Side-chain edits in a minibinder against an Actinomycetota nucleotidyltransferase

The starting design was a 63-residue minibinder of four helices, which lay against a nucleotidyltransferase from Actinomycetota mainly through its second, third and fourth helices.

Target sequence: MKHDSQEFAAIAERGTILRCQVGSGLHGTAVAGQDDRDEMGICVEPPEYVIGLRRFEQYIFRTQPEGVRSGPGDLDLTVYSLRKWLRLALAGNPTVLLPLFVPESEIVRIDELGHEIRANPEMVVSRVAGKRFQGYLRAQRSRMLGLRGRHTNRPELIEKYGFDTKFAMHMVRLGVQGVELLETGRITLPVPEPWLTWLRDLRQGRRTKDEALEAAEELENKLAKLADSSPLPERGDENRANAWLVRAYERAWSRAA

Starting binder sequence: MKEEKRKEAKEAYKRFIKSGKDNQEEYWEAAFALGDYYSSEYIANQLVATFDFDFIEEFVEEI

Modelled complex:
């Protein structure tokens, strides 16, 4: 994959402004002996990849060989260029927003620019994210129900519990976090009680598929109401974000010089 | 097995393109099929979280 080249690895290594855990470990829903570690980073790429002839959007690193499913002891890392990360954040991407809200204990690496992003989440957070959480919730539900056949299921979970409890857990978690974001402008990580225990029980088969579907329906209904009632702005502060982005690149490039 | 997942991912992407690039369910199927090819829930979830044609196309071009 062109995303995992030594060239791109060097860009990420030198330019990372923030890197943190994401995924089930961050949310508090990891199962011992089953989950890998997922990490996300943000980096400032060199000028030849922004104003020059080369391209860089992300670096992807996996400890396991291509085609091998992630498991215990493995790392999945995605490091986005800062401008790509910001575009996805302004679009309300639920995964890309997580670095804004991770506890400091989950931060692997951070610099001055990383601190500025985390101090100013209102730059990107808006009602736009509501549609993204809803769409992501619906995608997890579709996969849990098997509506499109054999795509991305876990036959071992279906054999053990009768449904893919990991898709079910993601479905409900996204509803919980989407509602919190639209109500407060923040996501609490790891997932707070009472939902943390509830999601762990679901993941491990102690709650039924129907309970998960009912919870998701209630949360989705609340998301729909929040589309009108949320205190968040309709869109992120794009002019502020763009002005900050330009200065951030200039600062990073001046430090490398 | 790897070749079968490669074909499934390319076929799912083709279905998404033929749907006019605005069918959310076909987009999700393509994203999940790519996740299966890469054996990465993380990649799948990032693609599913973004309804972004250029983002998904970049992954399809890698295979």
């Amino acid at each position: 994959m062109k995303h995992d080249s030594q060239e791109f690895a060097a860009i990420a290594e030198r330019g990372t402004i923030l890197r943190c855990q994401v995924g089930s470990g961050l949310h508090g829903t990891a199962v011992a002996g089953q989950d890998d570690r997922d990490e996300m980073g943000i980096c400032v790429e060199p000028p030849e990849y922004v104003i020059g002839l080369r391209r860089f959007e992300q670096y992807i690193f996996r400890t396991q060989p291509e085609g091998v499913r992630s498991g215990p002891g493995d790392l999945d890392l995605t490091v986005y260029s800062l401008r790509k990360w910001l575009r996805l954040a302004l679009a309300g991407n639920p995964t890309v927003l997580l670095p804004l809200f991770v506890p400091e204990s989950e931060i692997v690496r951070i610099d001055e620019l990383g601190h500025e992003i985390r101090a100013n989440p209102e730059m990107v957070v808006s009602r736009v994210a509501g549609k993204r959480f809803q769409g992501y919730l619906r995608a997890q539900r579709s996969r849990m129900l098997g509506l499109r056949g054999r795509h991305t299921n876990r036959p071992e979970l279906i054999e053990k519990y009768g449904f893919d409890t990991k898709f079910a857990m993601h479905m409900v978690r996204l509803g919980v976090q989407g509602v919190e974001l639209l109500e407060t402008g923040r996501i609490t990580l790891p997932v707070p009680e009472p939902w943390l225990t509830w999601l762990r029980d679901l993941r491990q088969g102690r709650r039924t598929k129907d309970e998960a579907l009912e919870a998701a329906e209630e949360l989705e209904n609340k998301l729909a109401k929040l589309a009108d009632s949320s205190p968040l702005p309709e869109r992120g502060d794009e002019n502020r974000a763009n002005a900050w982005l330009v200065r951030a690149y200039e600062r990073a490039w001046s430090r490398a010089a | 097995m790897k070749e079968e997942k490669r074909k499934e991912a390319k076929e799912a992407y083709k279905r998404f393109i033929k749907s006019g690039k605005d069918n959310q369910e076909e987009y999700w199927e393509a994203a999940f099929a790519l996740g299966d090819y890469y054996s990465s829930e993380y990649i799948a979830n990032q693609l599913v979280a973004t309804f972004d044609f250029d983002f998904i196309e970049e992954f399809v071009e890698e295979i």

Binder helix 2 rested Trp28 and Phe32 on the target helix around Ala139. Helix 3 ran past target Asp76, Thr78 and Tyr136, and helix 4 covered target Gln58, Ile60 and the N-terminus. All structures and outcomes were computed predictions, and none was tested by experiment. Each variant was compared with the working design, the best sequence up to that point.

(1) T50F replaced a helix 3 threonine that lay against target Leu88 and hydrogen-bonded to Asn93. Predicted affinity fell, and the edit was not kept. The variant could not be placed reliably on the target, but a phenyl ring may have been too bulky for the space the threonine occupied.

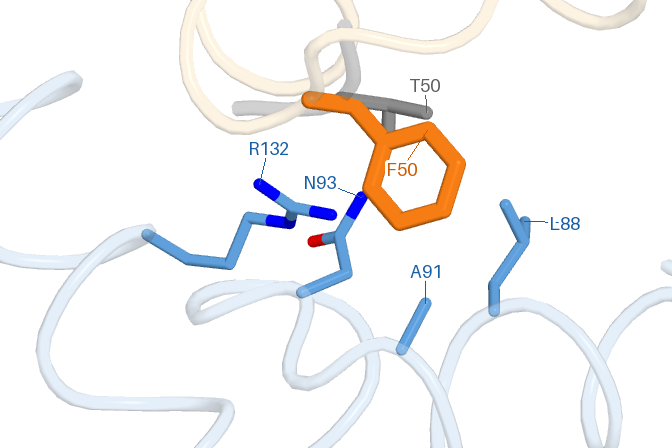
T50F beside target Leu88, Ala91, Asn93 and Arg132, with the old side chain in gray, the new one in orange and target residues in blue. These views use one predicted model apiece and draw its polar contacts as dashes; a bond that most other predictions lack is treated as absent in the text.

(2) A49H and D52I were made together. Binder Ala49, in helix 3, had touched target Tyr136, and Asp52, in the following loop, had formed a salt bridge with target Arg87. The variant was a far poorer predicted binder. Its position was uncertain, and either crowding by the histidine or removal of the charge pair could have been responsible.

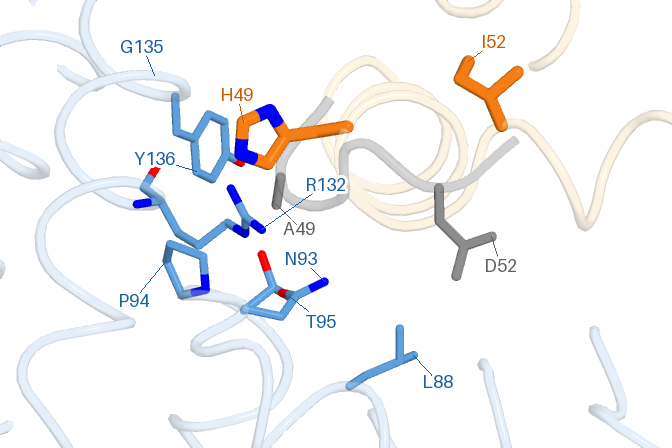
A49H and D52I laid onto the earlier design's pose, near target Leu88, Asn93, Arg132 and Tyr136.

(3) N45D and Q46E turned two helix 3 amides into acids. Asn45 had contacted target Tyr136 and hydrogen-bonded to Gln140, while binder Gln46 had hydrogen-bonded to target Tyr80. The pair was predicted to weaken binding, and no dependable complex emerged. Carboxylates cannot donate hydrogen bonds and are costly to bury, which may explain why such similar shapes substituted poorly.

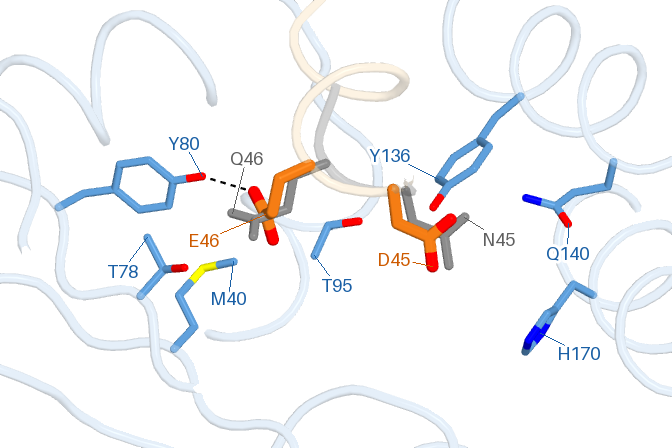
N45D and Q46E with target Thr78, Tyr80, Tyr136 and Gln140.

(4) A49T put a branched side chain at the contact with target Tyr136. It came with E58I in helix 4, where the glutamate had touched target His3, hydrogen-bonded to Gln58 and paired with Lys84. Predicted affinity dropped sharply. Without a trustworthy structure, the added bulk at position 49 could not be separated from the loss of polar contacts at 58.

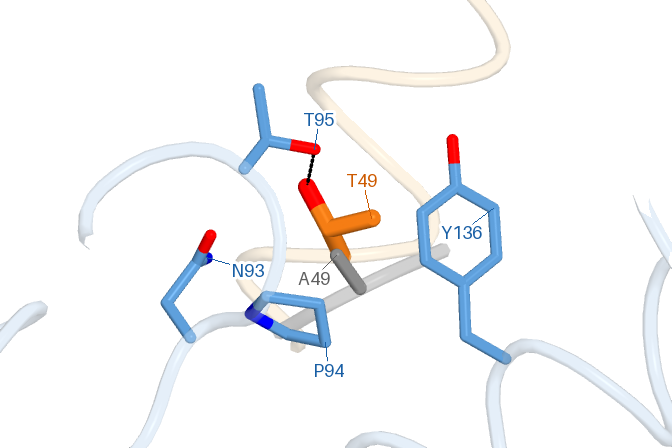
A49T with target Asn93, Pro94, Thr95 and Tyr136.

(5) A49E changed only the alanine facing target Tyr136. This variant was expected to be a much weaker binder, showing that an edit here could suffice for a large loss. Its contacts were unresolved, and the glutamate's size, its charge or both may have been at fault.

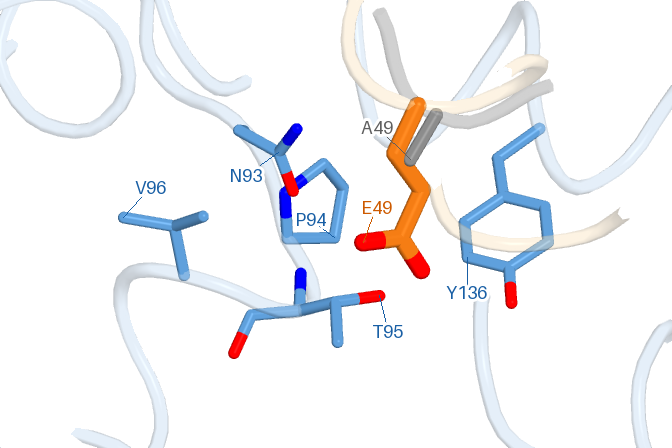
A49E laid onto the earlier design's pose, among target Asn93, Pro94, Thr95, Val96 and Tyr136.

(6) Y37R and Y42R exchanged two binder tyrosines for arginine. Tyr37 had only grazed target Glu66 and Gly67, whereas Tyr42 had lain across target Asp38, Asp76, Leu77 and Thr78 and hydrogen-bonded to the Glu39 backbone. The result was a poorer predicted binder with no well-defined placement. Losing the more engaged ring at 42 seemed the likelier cause, despite the acidic partners available to an arginine there.

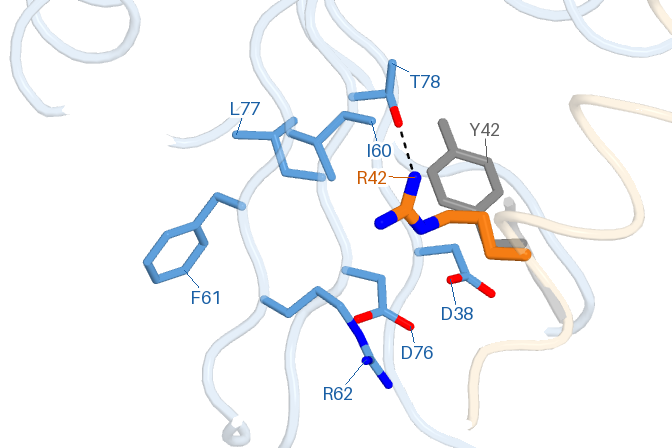
Y42R with target Asp38, Arg62, Asp76, Leu77 and Thr78.

(7) E41Q was combined with A49N, again opposite target Tyr136. Binder Glu41, in helix 3, had formed salt bridges with target Arg154 and Lys166 and a hydrogen bond with His170. Binding was predicted to weaken greatly, and the modelled arrangement was unreliable. Neutralizing Glu41 may have contributed, although enlarging Ala49 could have been enough.

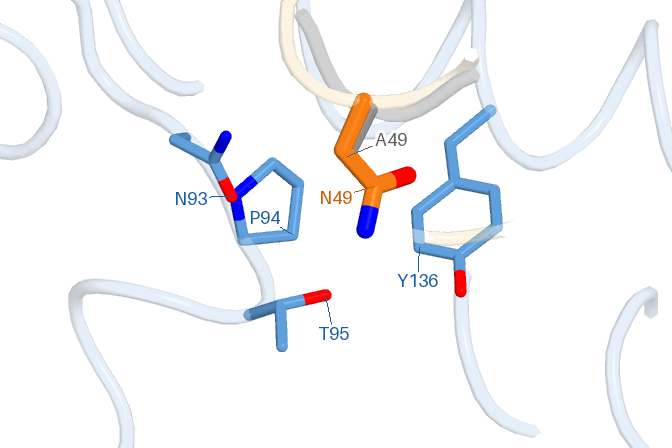
A49N laid onto the earlier design's pose, beside target Asn93, Pro94, Thr95 and Tyr136.

(8) E29I and F59V altered separate helices. Glu29 in helix 2 had paired with target Arg148, and Phe59 in helix 4 had rested on target Ile60. Predicted affinity fell steeply, and new contacts could not be assigned. Isoleucine cannot form the salt bridge, and valine is short and a weak helix former, so either edit might have been costly.

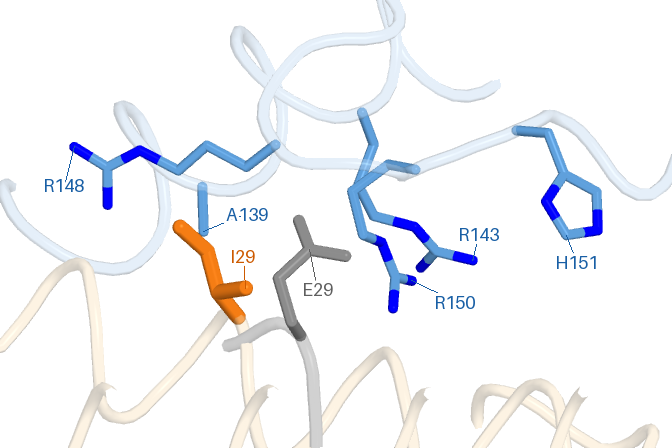
E29I with target Arg143, Arg148, Arg150 and His151.

(9) A49L replaced the methyl group against target Tyr136 with a larger nonpolar side chain. It gave a far poorer predicted binder that did not settle convincingly on the target. Histidine, threonine, glutamate, asparagine and leucine had all accompanied large losses here, which suggested a limit on size regardless of polarity.

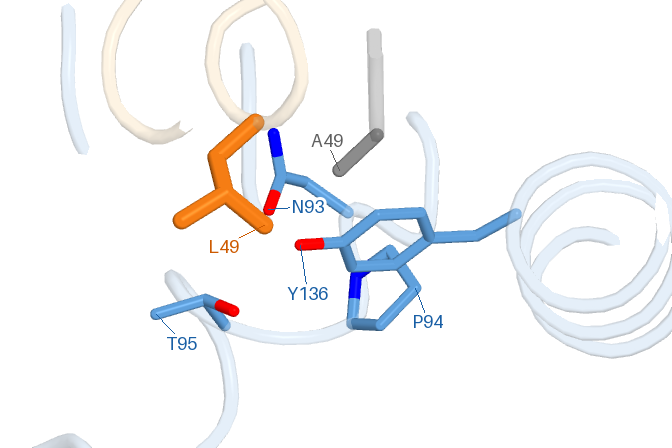
A49L with target Asn93, Pro94, Thr95 and Tyr136.

(10) K2N changed a helix 1 lysine that paired with target Glu66, and V48M lengthened a helix 3 valine that touched target Tyr136. The variant was expected to bind more weakly, so the starting sequence remained the working design. Its binding geometry was uncertain, leaving both the missing charge and a poorer fit against the tyrosine as possible causes.

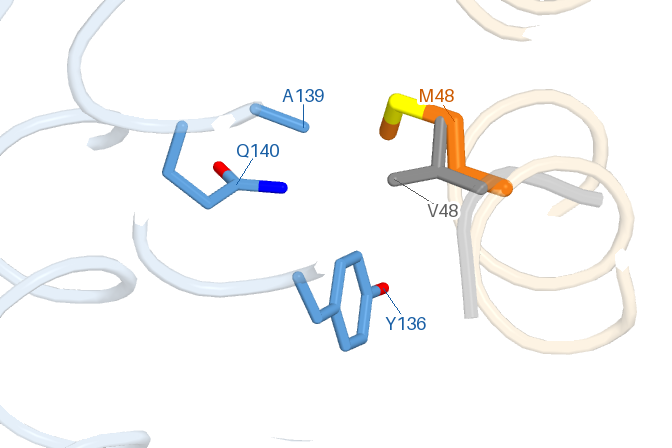
V48M with target Tyr136, Ala139 and Gln140.

(11) S39Q was paired with I43L. Ser39, in the loop before helix 3, had lain along target Gly67, Val68 and Arg69, hydrogen-bonding to the Gly67 backbone and, through its own backbone, to Arg62. Binder Ile43 had made no consistent target contact. Predicted affinity rose, and both edits entered the working design. Gln39 kept the serine's contacts except the bond to Gly67, and Leu43 also lacked a steady target partner, so the contacts did not explain the gain. Leucine, a better helix former than isoleucine, may have stabilized helix 3.

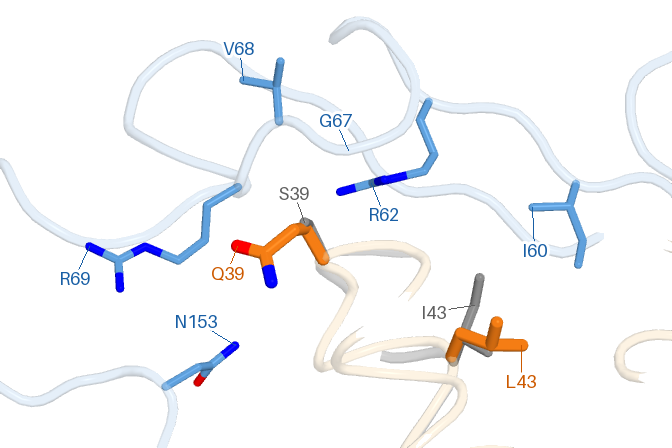
S39Q and I43L with target Ile60, Arg62, Gly67, Val68 and Arg69.

(12) Y42S and N45D were introduced in helix 3. Tyr42 had spanned target Val22, Asp38 and Asp76 through Thr78, and binder Asn45 had engaged target Tyr136 and Gln140. The edits were predicted to weaken binding severely and were discarded. Ser42 reached only Asp76, while Asp45 hydrogen-bonded to Tyr136 instead of Gln140. Binder Gln46 and Thr50 also lost hydrogen bonds, suggesting that the pair loosened the seating of the whole helix.

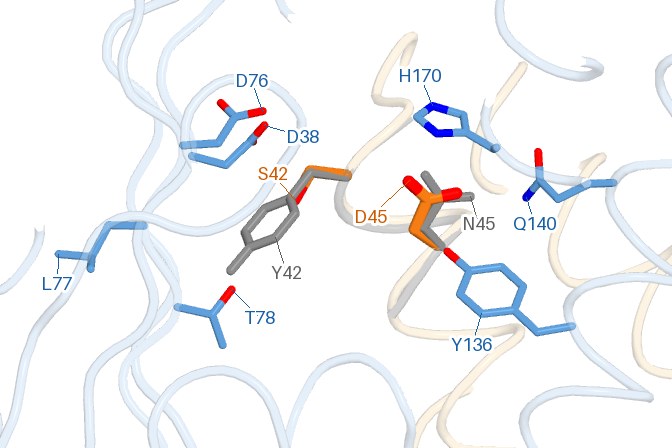
Y42S and N45D with target Asp38, Asp76, Thr78, Tyr136 and Gln140.

(13) F59L replaced the helix 4 ring that touched target His3 and Ile60 in the working design. The variant was a better predicted binder and was carried forward. Leu59 contacted target Met1 instead. Binder Tyr42 gained a hydrogen bond to the target Thr78 backbone and binder Asp52 a salt bridge with target Lys84, although other contacts disappeared, including the bond from binder Thr50 to target Asn93. Leucine, smaller than phenylalanine but longer and better suited to a helix than valine, may have allowed a favorable resettling.

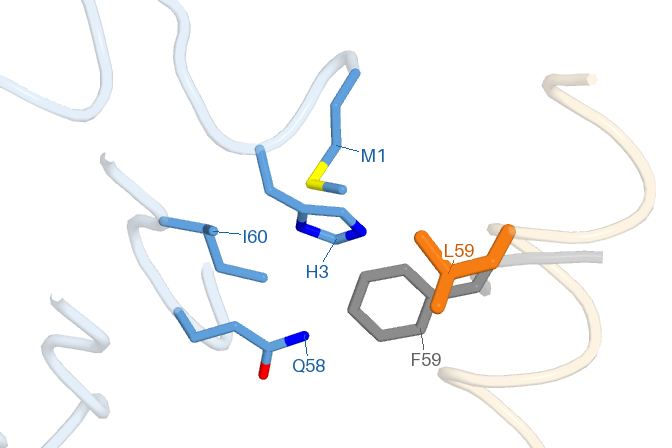
F59L with target Met1, His3, Gln58 and Ile60.

(14) Q39Y changed the residue lying along target Gly67 to Arg69. Alongside it, Y42K replaced the tyrosine that covered target Asp38, Asp76 and Thr78 and bonded to the strand backbone. Predicted affinity declined, and neither edit was retained. Tyr39 preserved the loop contacts. Lys42 formed a salt bridge with Asp38, but lacked the backbone hydrogen bonds and came near the like charge of target Lys166. The new ion pair probably did not make up for the tyrosine's fit.

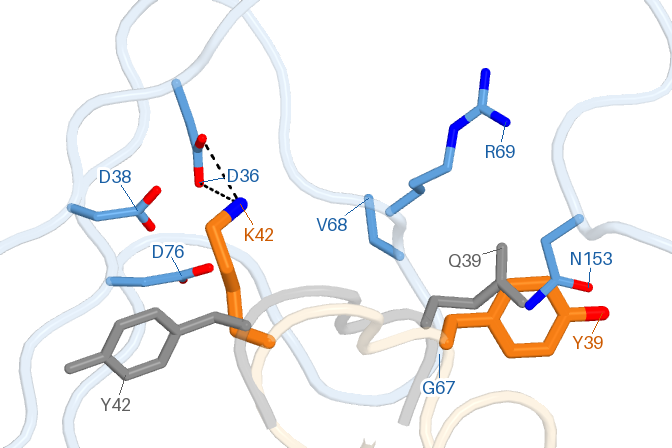
Q39Y and Y42K with target Asp38, Gly67, Val68, Arg69 and Asp76.

(15) D36N and E58W removed two binder acids. Asp36 in helix 2 had paired with target Arg143 and hydrogen-bonded to Asn153, and Glu58 in helix 4 had paired with target Arg55 and hydrogen-bonded to His3. The variant was expected to be a weaker binder and was set aside. Asn36 made no lasting contact, while Trp58 leaned on His3 and Arg55. The added packing apparently did not compensate for the lost polar interactions.

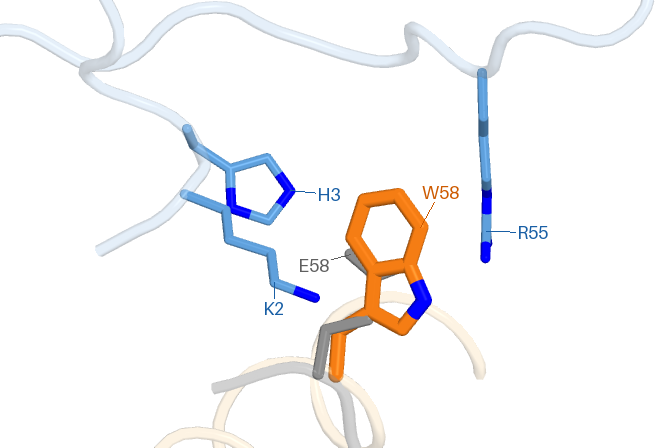
E58W with target Lys2, His3 and Arg55.

(16) Q39S restored serine beside target Gly67 to Arg69, and F51N replaced a phenylalanine in the loop after helix 3 that only brushed target Arg132. Together they were predicted to strengthen binding, and the variant became the working design. Ser39 regained its hydrogen bond to the Gly67 backbone. Asn51 lay against Arg132, which now hydrogen-bonded to the backbone of binder Val48 and Ala49. A smaller polar residue may have let the arginine reach the carbonyls at the helix end, though neither edit was tested alone.

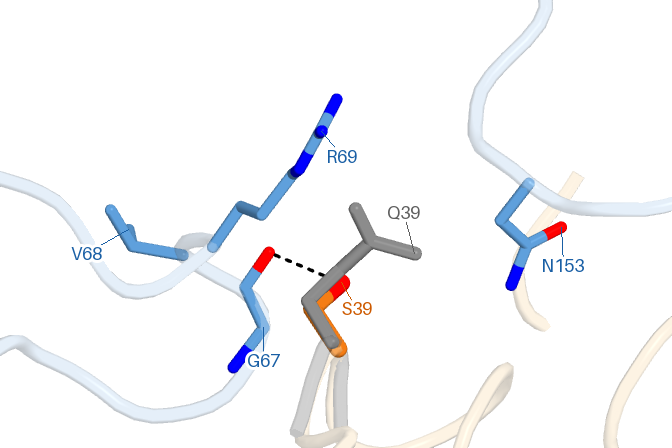
Q39S with target Gly67, Val68, Arg69 and Asn153.

(17) E8L replaced a helix 1 glutamate that formed a salt bridge with target Arg150. Predicted affinity was essentially unchanged, and the working design kept Glu8. Leu8 found no regular partner on the target. The bridge probably contributed little, as is common for ion pairs at the edge of an interface.

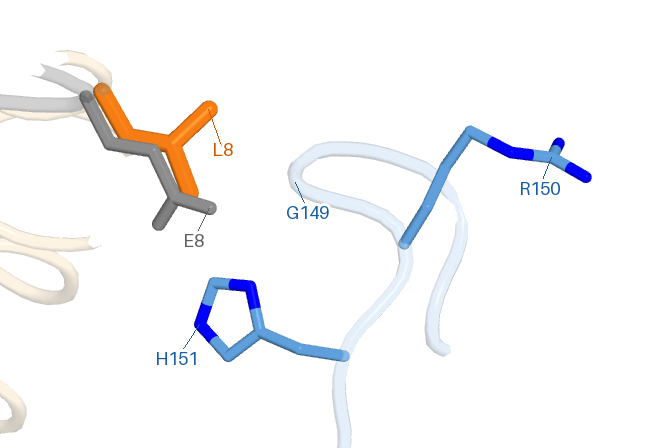
E8L with target Gly149, Arg150 and His151.

(18) Y27K changed a helix 2 tyrosine with no persistent target contact, and S40V changed a loop serine that lightly touched target Arg62 and Asp76. The variant was a much poorer predicted binder and was not adopted. It had no reliable placement, and the old contacts did not account for the loss. Tyr27 may have supported the binder's fold, or Ser40 may have capped the start of helix 3, as valine cannot.

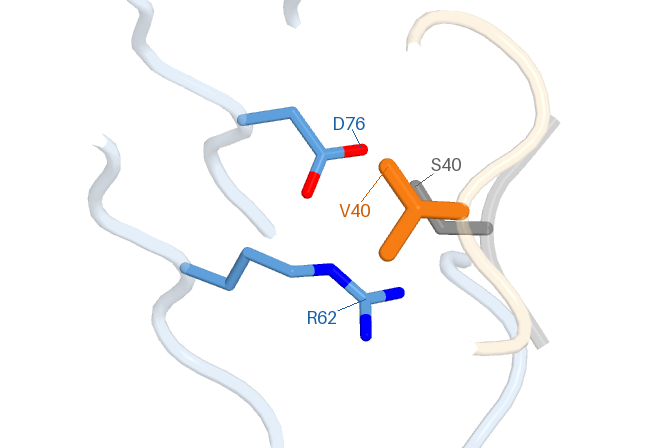
S40V with target Arg62 and Asp76.

The best design overall was variant 16, which differed from the start by I43L, F51N and F59L. It was a far better predicted binder than the starting design, and its interface was modelled with confidence.

Final binder sequence: MKEEKRKEAKEAYKRFIKSGKDNQEEYWEAAFALGDYYSSEYLANQLVATNDFDFIEELVEEI

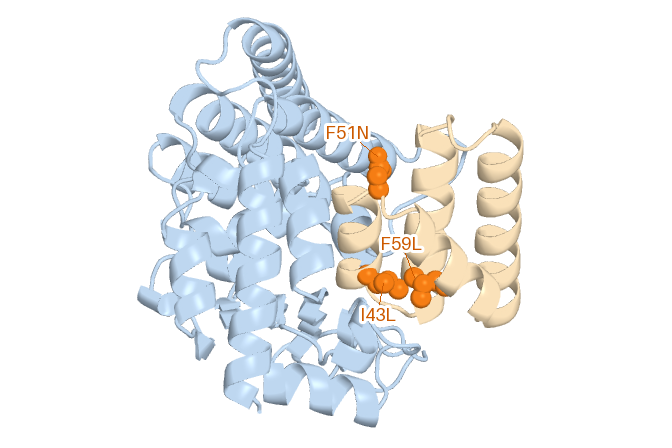
The final complex, with the target in pale blue, the binder in pale orange and the side chains that differ from the start as orange spheres.

The predictions favored a closely fitted helix 3 at the center of the interface. The clearest preference was for alanine at binder position 49, against target Tyr136, with threonine preferred to a large ring at 50. Paired edits also supported tyrosine at 42, offering a ring and a hydroxyl to the target strands, neutral amides at 45 and 46 for target Gln140, Thr78 and Tyr80, and, less clearly, valine at 48. In the best design, binder acids at 29, 36 and 41 met target Arg148, Arg143, Arg154 and Lys166, while binder Trp28 and Phe32, which were never varied, covered the surface around target Ala139.

Around this center, the predictions favored leucine at binder position 59, near the target's N-terminus. With less certainty about individual contributions, they also favored leucine at 43 and the combination of serine at 39 with asparagine at 51, beside target Gly67 and Arg132 respectively. They argued against enlarging binder Ala49 or Thr50, trading Tyr42 for a small or basic residue, placing acids at 45 and 46, or removing the helix 2 and helix 3 acids that face the target's basic side chains. They also favored keeping binder Tyr27 and Ser40, whose joint replacement was costly even though they scarcely met the target.